# Mutating an antibody Fv against an archaeal PqqD family protein

A phenylalanine on a loop, flanked by an aspartate and an asparagine, is the most distinctive residue of this site. The target is a PqqD family protein from a Candidatus Bathyarchaeota archaeon, and the binder is an antibody Fv. Nothing here has been tested at the bench: structures and effects on binding are all computed.

Target sequence: MKLKFFRESIVLKLSEDWDILEDFNGNSYLLNLKSGEAYEISPVIFRFLSLLDGKKTLKEIIDVLAQTFLNNETFDKSLNFFLKEGLKKGFLKKCFI

Starting Fv: VH: QVQLVQSGAEVKKPGASVKVSCKASGYTFTRHSMNWVRQAPGQGLEWMGNIYLNDGETNYNEKFKNRVTMTRDTSTSTVYMELSSLRSEDTAVYYCARDFLHGLLYWGQGTLVTVSS VL: DIVMTQSPDSLAVSLGERATINCKSSQSLQQSGTTKNPLTWYQQKPGQPPKLLIYWADRRASGVPDRFSGSGSGTDFTLTISSLQAEDVAVYYCQNSKPDRKTFGGGTKVEIK

Here is the predicted structure of the unmutated complex.
Amino acid sequence: MKLKFFRESIVLKLSEDWDILEDFNGNSYLLNLKSGEAYEISPVIFRFLSLLDGKKTLKEIIDVLAQTFLNNETFDKSLNFFLKEGLKKGFLKKCFI
Amino acid sequence: QVQLVQSGAEVKKPGASVKVSCKASGYTFTRHSMNWVRQAPGQGLEWMGNIYLNDGETNYNEKFKNRVTMTRDTSTSTVYMELSSLRSEDTAVYYCARDFLHGLLYWGQGTLVTVSS
Amino acid sequence: DIVMTQSPDSLAVSLGERATINCKSSQSLQQSGTTKNPLTWYQQKPGQPPKLLIYWADRRASGVPDRFSGSGSGTDFTLTISSLQAEDVAVYYCQNSKPDRKTFGGGTKVEIK
Repeated sequence: MKLKFFRESIVLKLSEDWDILEDFNGNSYLLNLKSGEAYEISPVIFRFLSLLDGKKTLKEIIDVLAQTFLNNETFDKSLNFFLKEGLKKGFLKKCFI
Repeated sequence: QVQLVQSGAEVKKPGASVKVSCKASGYTFTRHSMNWVRQAPGQGLEWMGNIYLNDGETNYNEKFKNRVTMTRDTSTSTVYMELSSLRSEDTAVYYCARDFLHGLLYWGQGTLVTVSS
Repeated sequence: DIVMTQSPDSLAVSLGERATINCKSSQSLQQSGTTKNPLTWYQQKPGQPPKLLIYWADRRASGVPDRFSGSGSGTDFTLTISSLQAEDVAVYYCQNSKPDRKTFGGGTKVEIK
């Protein structure tokens, strides 16, 4: 599994006002709790975000996901796009030492 | 079960202040806000503002901005709403309500505040 | 502020018939980055706090009967009770439920004809 624009050793976290939530029907969301901005997200992305603890590297998280989800070119493209959008829109940020 | 328990009814004179408490219990820890909504006798619902338990940030309805203060005590899972310079038109039932996915899902029992001369 | 206007103010419906309540916002409730509308419907019976029925315009809360449905987007929203029951006699409120500034509609009283 390879990420085109990301070093697999990086550590990511959600930005301060963003959280993930499930509704009463099992749909998953990435939500800004103060602005109300919301994205409906897939089970794979929900699981990815749930593993962000400020300690796990991107590689460690991808290895966990690969145990549960199909690891293919479509998955790699989707995750790469999500990471690019997350950093661009500011709901993801890199943890610096 | 999530439960919101409010302080008891109050009778106040014009110009006084009132402070209503709302204690959350059950599985209640969240980053969502606690909201205050009032309802005058025979009238509709009016949102007064909210407070986030995690950082104490508030949003106030402009109508009340200079008279309302919302605070929290995270150690007791309690929020407070204080309304000052009371007038007769402030006579209402005051509800606390917890936000979930931007709807007010959990409500306190309400606190009647009566302002009479 | 976004003004929420409900119509009608009151509604009398025979048991088993359809009740329809309209709610209009003065501005679009569409949120940036989503198709979801933060429009919430509540039911309130005398002496009780409001009960959440519908969130995000069309999603039923847990335990809400299937006869309640919400629809609409942008500025125009509808609550429908497909077959009115005796226990549905209440006042219904719509709400702009944006997290930083919520506004309620004026309410609609539903009665049995």

Numbering runs sequentially along each chain and follows no antibody scheme. In the starting model, both antibody chains surround target F24, while heavy CDR-H2 meets target L33 and K34. Each design is made from, and compared with, the baseline, the best design so far.

## Light P to Y at position 99

Light P99, in CDR-L3, rests against target K34, S35 and G36. The tyrosine design is inferior by the score and is dropped. It cannot be placed reliably, so contacts offer no explanation.

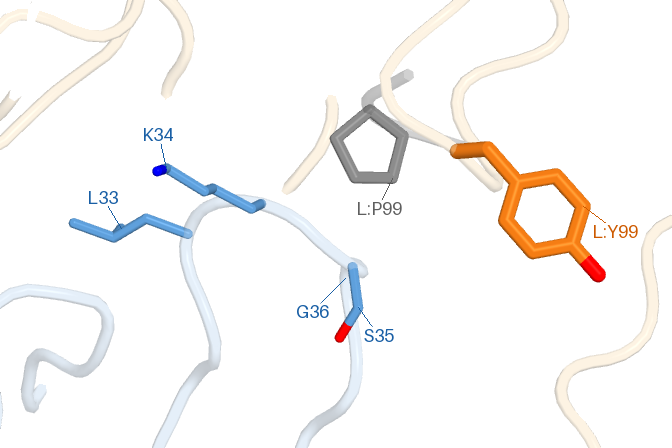
Light P to Y at position 99, with the old side chain gray, the new one orange and target L33 to G36 blue. Throughout, dashed lines are the polar contacts of just the one model drawn; only those that persist from model to model count as bonds in the text.

## Light R to E at position 59

Light R59, in CDR-L2, forms a salt bridge with target D23 and a hydrogen bond with target Y29. Reversing its charge leaves predicted binding about the same, and arginine stays. The glutamate sits near the like charge of target D23 but hydrogen-bonds to target N25, which may partly compensate.

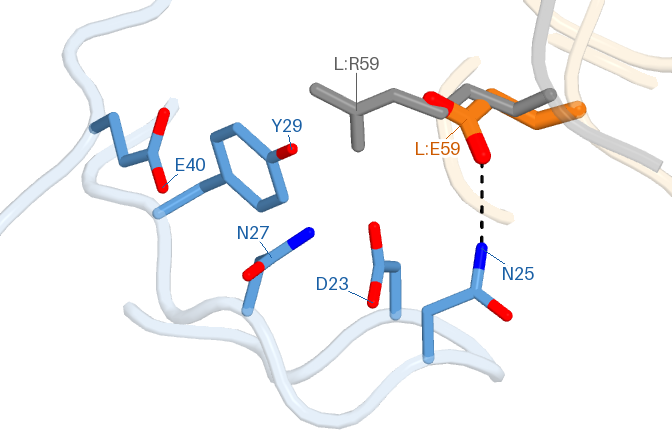
Light R to E at position 59, near target D23, N25 and Y29.

## Light Y to W at position 55

Light Y55, a framework residue, lies against target D23 and F24. Tryptophan is about level by the score and is not adopted. Its ring meets target D23 and Y29, while light R59 loses its salt bridge, so gains and losses may cancel.

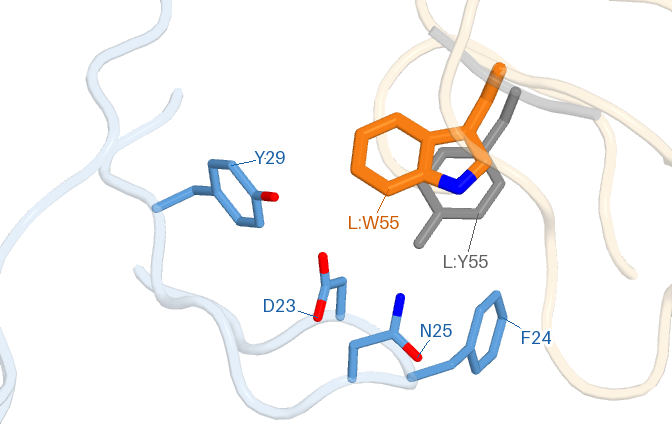
Light Y to W at position 55, with target D23, F24 and Y29.

## Heavy F to W at position 100

Heavy F100, in CDR-H3, contacts target F24. The mutation is predicted to improve binding and enters the baseline. Tryptophan keeps that contact and reaches target D23 too, suggesting that the larger ring covers this loop more fully.

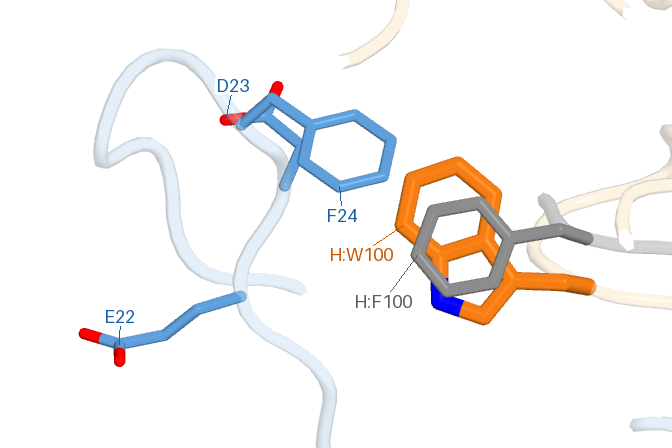
Heavy F to W at position 100, beside target E22, D23 and F24.

## Light A to L at position 61

Light A61, in CDR-L2, also touches target F24. Leucine makes little difference to predicted stability, so alanine remains. The larger side chain finds no new partner. Nearby, a backbone hydrogen bond from light R60 to target N25 may offset the loss of the light R59 salt bridge.

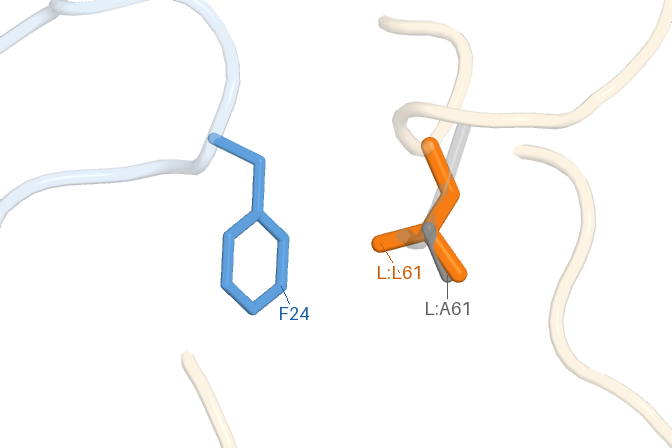
Light A to L at position 61, next to target F24.

## Heavy R to I at position 31 and light R to I at position 59

Heavy R31, in CDR-H1, hydrogen-bonds to the backbone of target E16 and W18 and leans on target D19. Light R59 pairs with target D23 and Y29. Replacing both is predicted to destabilize the complex greatly, and the baseline stands.

Heavy I31 contacts target D17, D19 and L33, while light I59 only grazes the target. Isoleucine's side chain offers neither charge nor hydrogen bonds, probably a poor match for these acidic patches, though the two effects cannot be separated here.

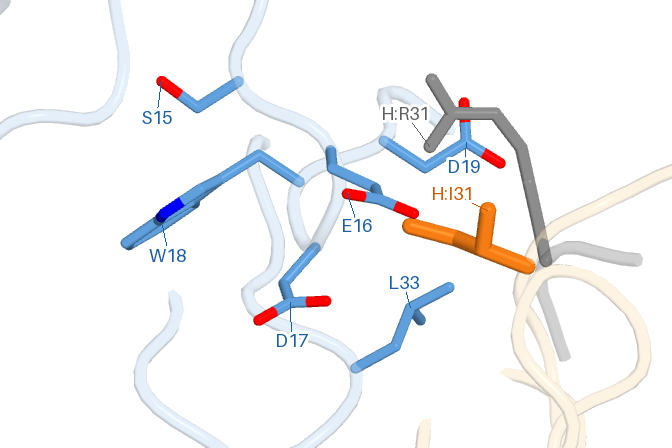
Heavy R to I at position 31, among target E16, D17, W18, D19 and L33.

## Heavy R to F at position 31 and W to A at position 100

Heavy R31 engages target E16, W18 and D19, and heavy W100 covers target D23 and F24. By the score this design is far inferior, and it is discarded. No trustworthy pose emerges. Losing arginine's hydrogen bonds, tryptophan's broad surface or both could be responsible.

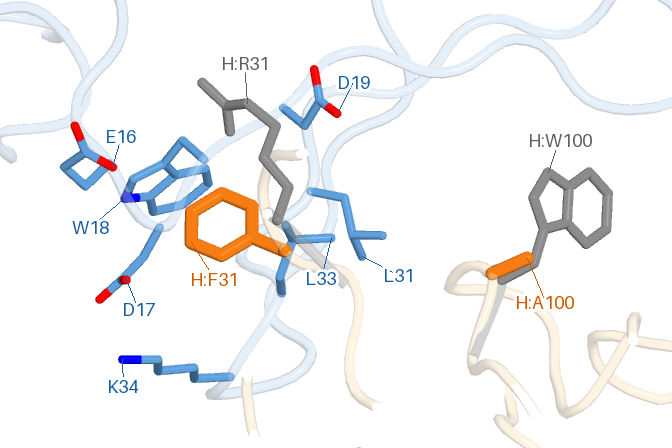
Heavy R to F at position 31 and W to A at position 100, laid onto the baseline pose, with target E16 to D19 and L33.

## Heavy L to V at position 101 and H to Y at position 102

In CDR-H3, heavy L101 lies across target L21, D23 and Y29. Heavy H102 touches target L31 and G36, hydrogen-bonding to the glycine's backbone. Together the mutations are predicted to impair binding severely, and neither is kept.

Valine reaches only target L21. Tyrosine bonds to the backbone of target G36 and E37 but leaves target L31. Poorer hydrophobic packing is a plausible cause, and either mutation could contribute.

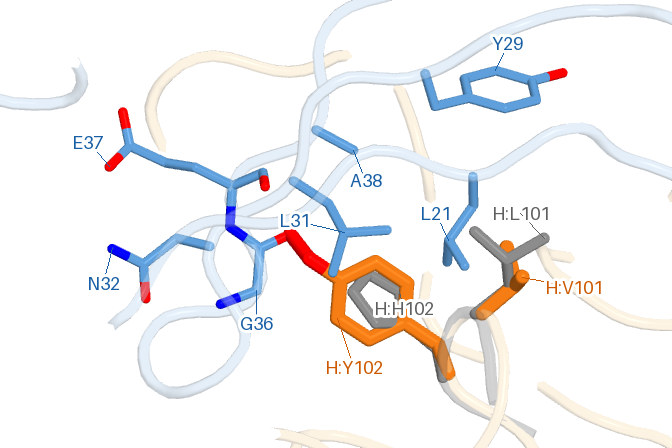
Heavy L to V at position 101 and H to Y at position 102, with target L21, Y29, L31, G36 and E37.

## Heavy H to K at position 102

Heavy H102, the partner of target L31 and G36, now changes alone. Lysine is predicted to destabilize the complex greatly, so histidine stays. The new pose is too uncertain to read, but a flexible, charged chain may be a poor substitute for a compact ring that both packs and hydrogen-bonds.

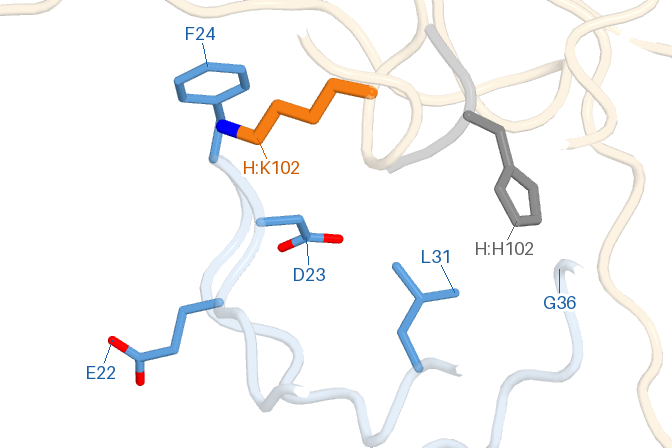
Heavy H to K at position 102, laid onto the baseline pose, with target residues including L31 and G36.

## Light Y to W at position 55, alongside heavy W100

In the current baseline, light Y55 hydrogen-bonds to target D23 as well as touching it and target F24. Here tryptophan is inferior by the score and is rejected. It retains both neighbours but lacks the hydrogen bond, and heavy L101 loses contact with target D23. The once neutral mutation may cost more now that tyrosine has a bond to lose.

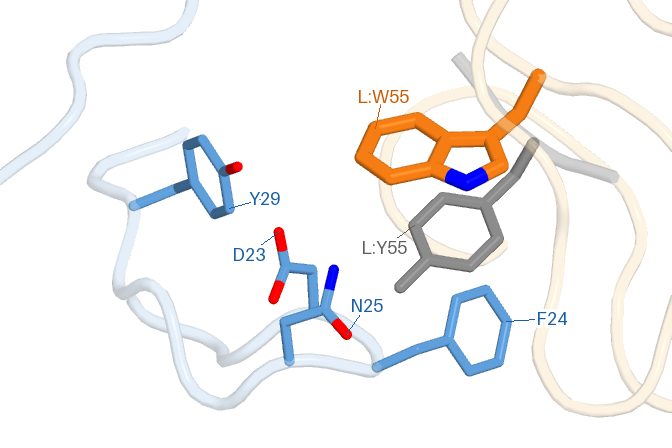
Light Y to W at position 55, near target D23, F24, N25 and Y29.

## Heavy Y to F at position 52

Heavy Y52, in CDR-H2, sits against target L33 and K34 and hydrogen-bonds to the leucine's backbone. Removing its hydroxyl leaves predicted binding essentially unchanged, and tyrosine is retained. Phenylalanine touches only target K34, suggesting that the lost bond contributes little.

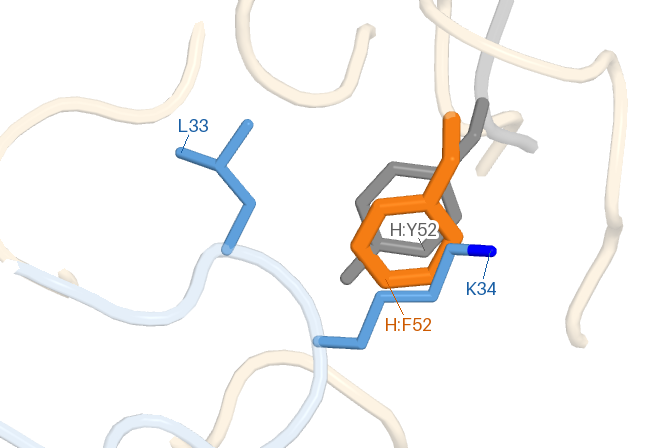
Heavy Y to F at position 52, beside target L33 and K34.

## Light T to L at position 34

Light T34, in CDR-L1, just brushes target A38. The leucine design is comparable by the score and is not carried forward. It adds packing against target A38 and Y39, and the contacts do not explain why this brings no gain.

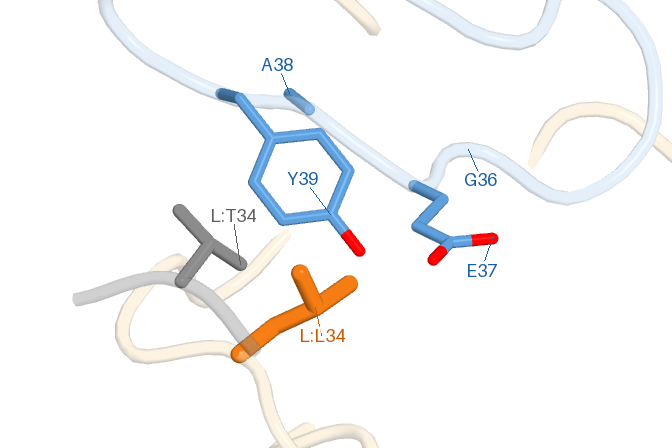
Light T to L at position 34, with target G36 to Y39.

## Heavy R to V at position 31

Heavy R31 bonds to the backbone of target E16 and W18 and contacts target D19. Valine is predicted to impair binding, so arginine remains. The short side chain scarcely reaches target L31, and heavy Y52 shifts from target L33 to S35. Every hydrophobic replacement tried here belongs to an inferior design, consistent with a need for arginine's reach and polar tip.

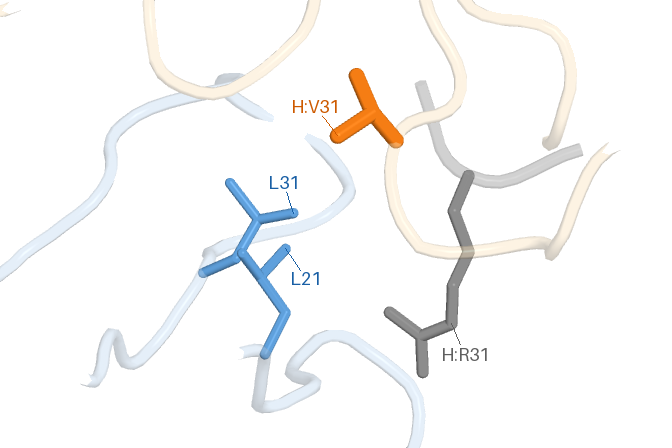
Heavy R to V at position 31, with the old binder laid onto the new pose near target L21 and L31.

## Heavy E to W at position 57

Heavy E57, in CDR-H2, lies along target K34 and forms a salt bridge with it. The mutation is predicted to destabilize the complex and is set aside. Tryptophan finds no lasting contact, so the likely cost is a charge pair lost with nothing in return.

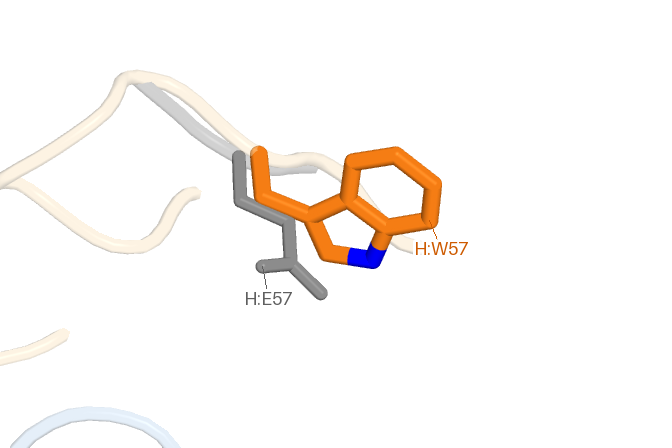
Heavy E to W at position 57, with the old binder laid onto the new pose and no target residue close enough to draw.

## Heavy N to R at position 54

Heavy N54, also in CDR-H2, makes only glancing contact with target E16. The arginine design is superior by the score and becomes the baseline. Heavy R54 rests on target E16 and forms salt bridges with it and target D17, while heavy Y52 redirects its hydrogen bond to that aspartate. A longer, positive side chain probably suits this acidic loop.

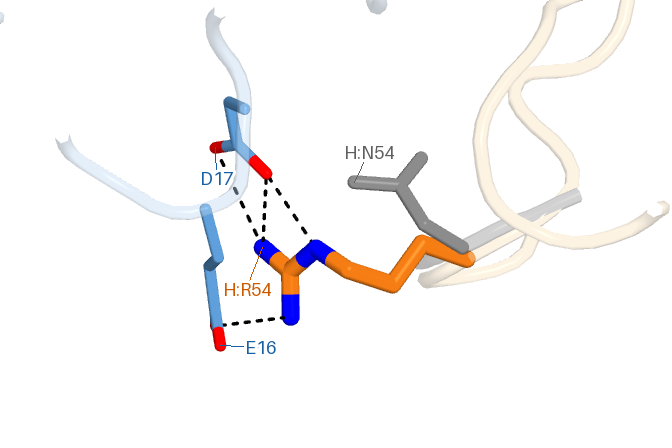
Heavy N to R at position 54, with the old binder laid onto the new pose beside target E16 and D17.

## Heavy L to P at position 53 and light S to N at position 62

Heavy L53, in CDR-H2, has no consistent target contact, while light S62, in CDR-L2, touches target F24. The pair is predicted to improve binding, and both mutations join the baseline.

Proline likewise has no steady partner, and asparagine still meets target F24. Elsewhere, light P99 trades target S35 for G36. Proline might stiffen its loop, but the contacts give no clear explanation, and neither mutation can be credited alone.

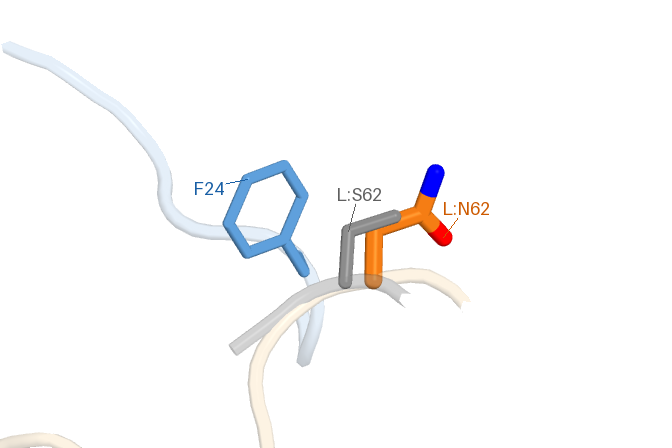
Light S to N at position 62, next to target F24.

## Light D to S at position 100

Light D100, in CDR-L3, makes no sustained contact with the target. Predicted stability is much the same with serine, and the baseline holds. Serine finds no partner either, which probably explains the indifference.

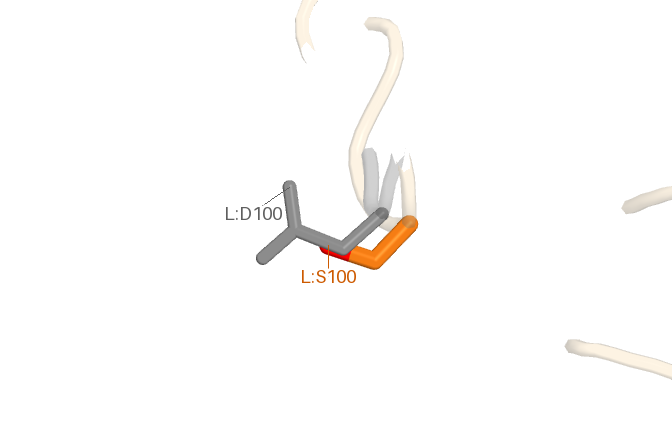
Light D to S at position 100, with no target residue near enough to show.

## Light S to K at position 32

Light S32, in CDR-L1, has no regular partner on the target. By the score, lysine is neither superior nor inferior, and serine stays. Lysine also fails to engage the target, suggesting that added positive charge does little without an acid within reach.

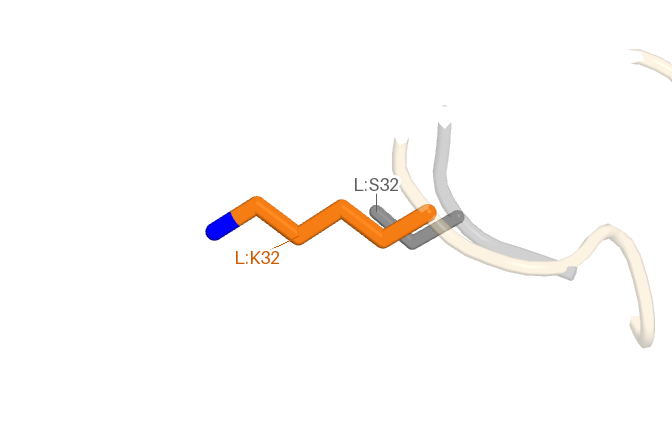
Light S to K at position 32, with no target residue in drawing range.

## The resulting Fv

The best design carries heavy L to P at position 53, N to R at position 54 and F to W at position 100, plus light S to N at position 62. It is far superior to the start by the score, and its interface is modelled with confidence.

Final Fv: VH: QVQLVQSGAEVKKPGASVKVSCKASGYTFTRHSMNWVRQAPGQGLEWMGNIYPRDGETNYNEKFKNRVTMTRDTSTSTVYMELSSLRSEDTAVYYCARDWLHGLLYWGQGTLVTVSS VL: DIVMTQSPDSLAVSLGERATINCKSSQSLQQSGTTKNPLTWYQQKPGQPPKLLIYWADRRANGVPDRFSGSGSGTDFTLTISSLQAEDVAVYYCQNSKPDRKTFGGGTKVEIK

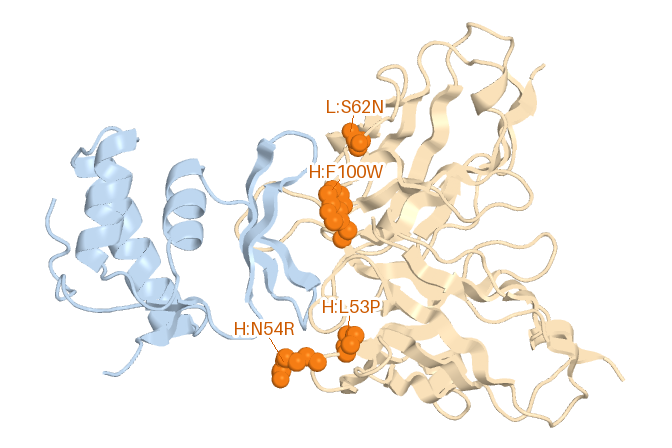
The whole final complex, with the target pale blue, the binder pale orange and side chains that differ from the start as orange spheres.

## What this target wants from a binder

The predictions favor a broad aromatic side chain at heavy 100, where tryptophan covers target D23 and F24. Beside it, they favor keeping hydrophobic heavy L101 on target L21 and Y29, although it was never changed alone, and heavy H102, which bonds to the backbone of target A38 in the final model. With heavy W100 present, light 55 does better as a hydrogen-bonding tyrosine than as tryptophan.

They also favor matching charge locally: arginines at heavy 31 and 54 for the acidic stretch from target E16 to D19, and glutamate at heavy 57 for target K34. Heavy P53 and light N62 are supported only as a pair.

The changes to avoid, on these predictions, are hydrophobic residues at heavy 31, tryptophan at heavy 57, lysine at heavy 102 and tyrosine at light 99. Extra hydrophobic bulk at light 34 or 61, and charge changes out of the target's reach, are expected to do little.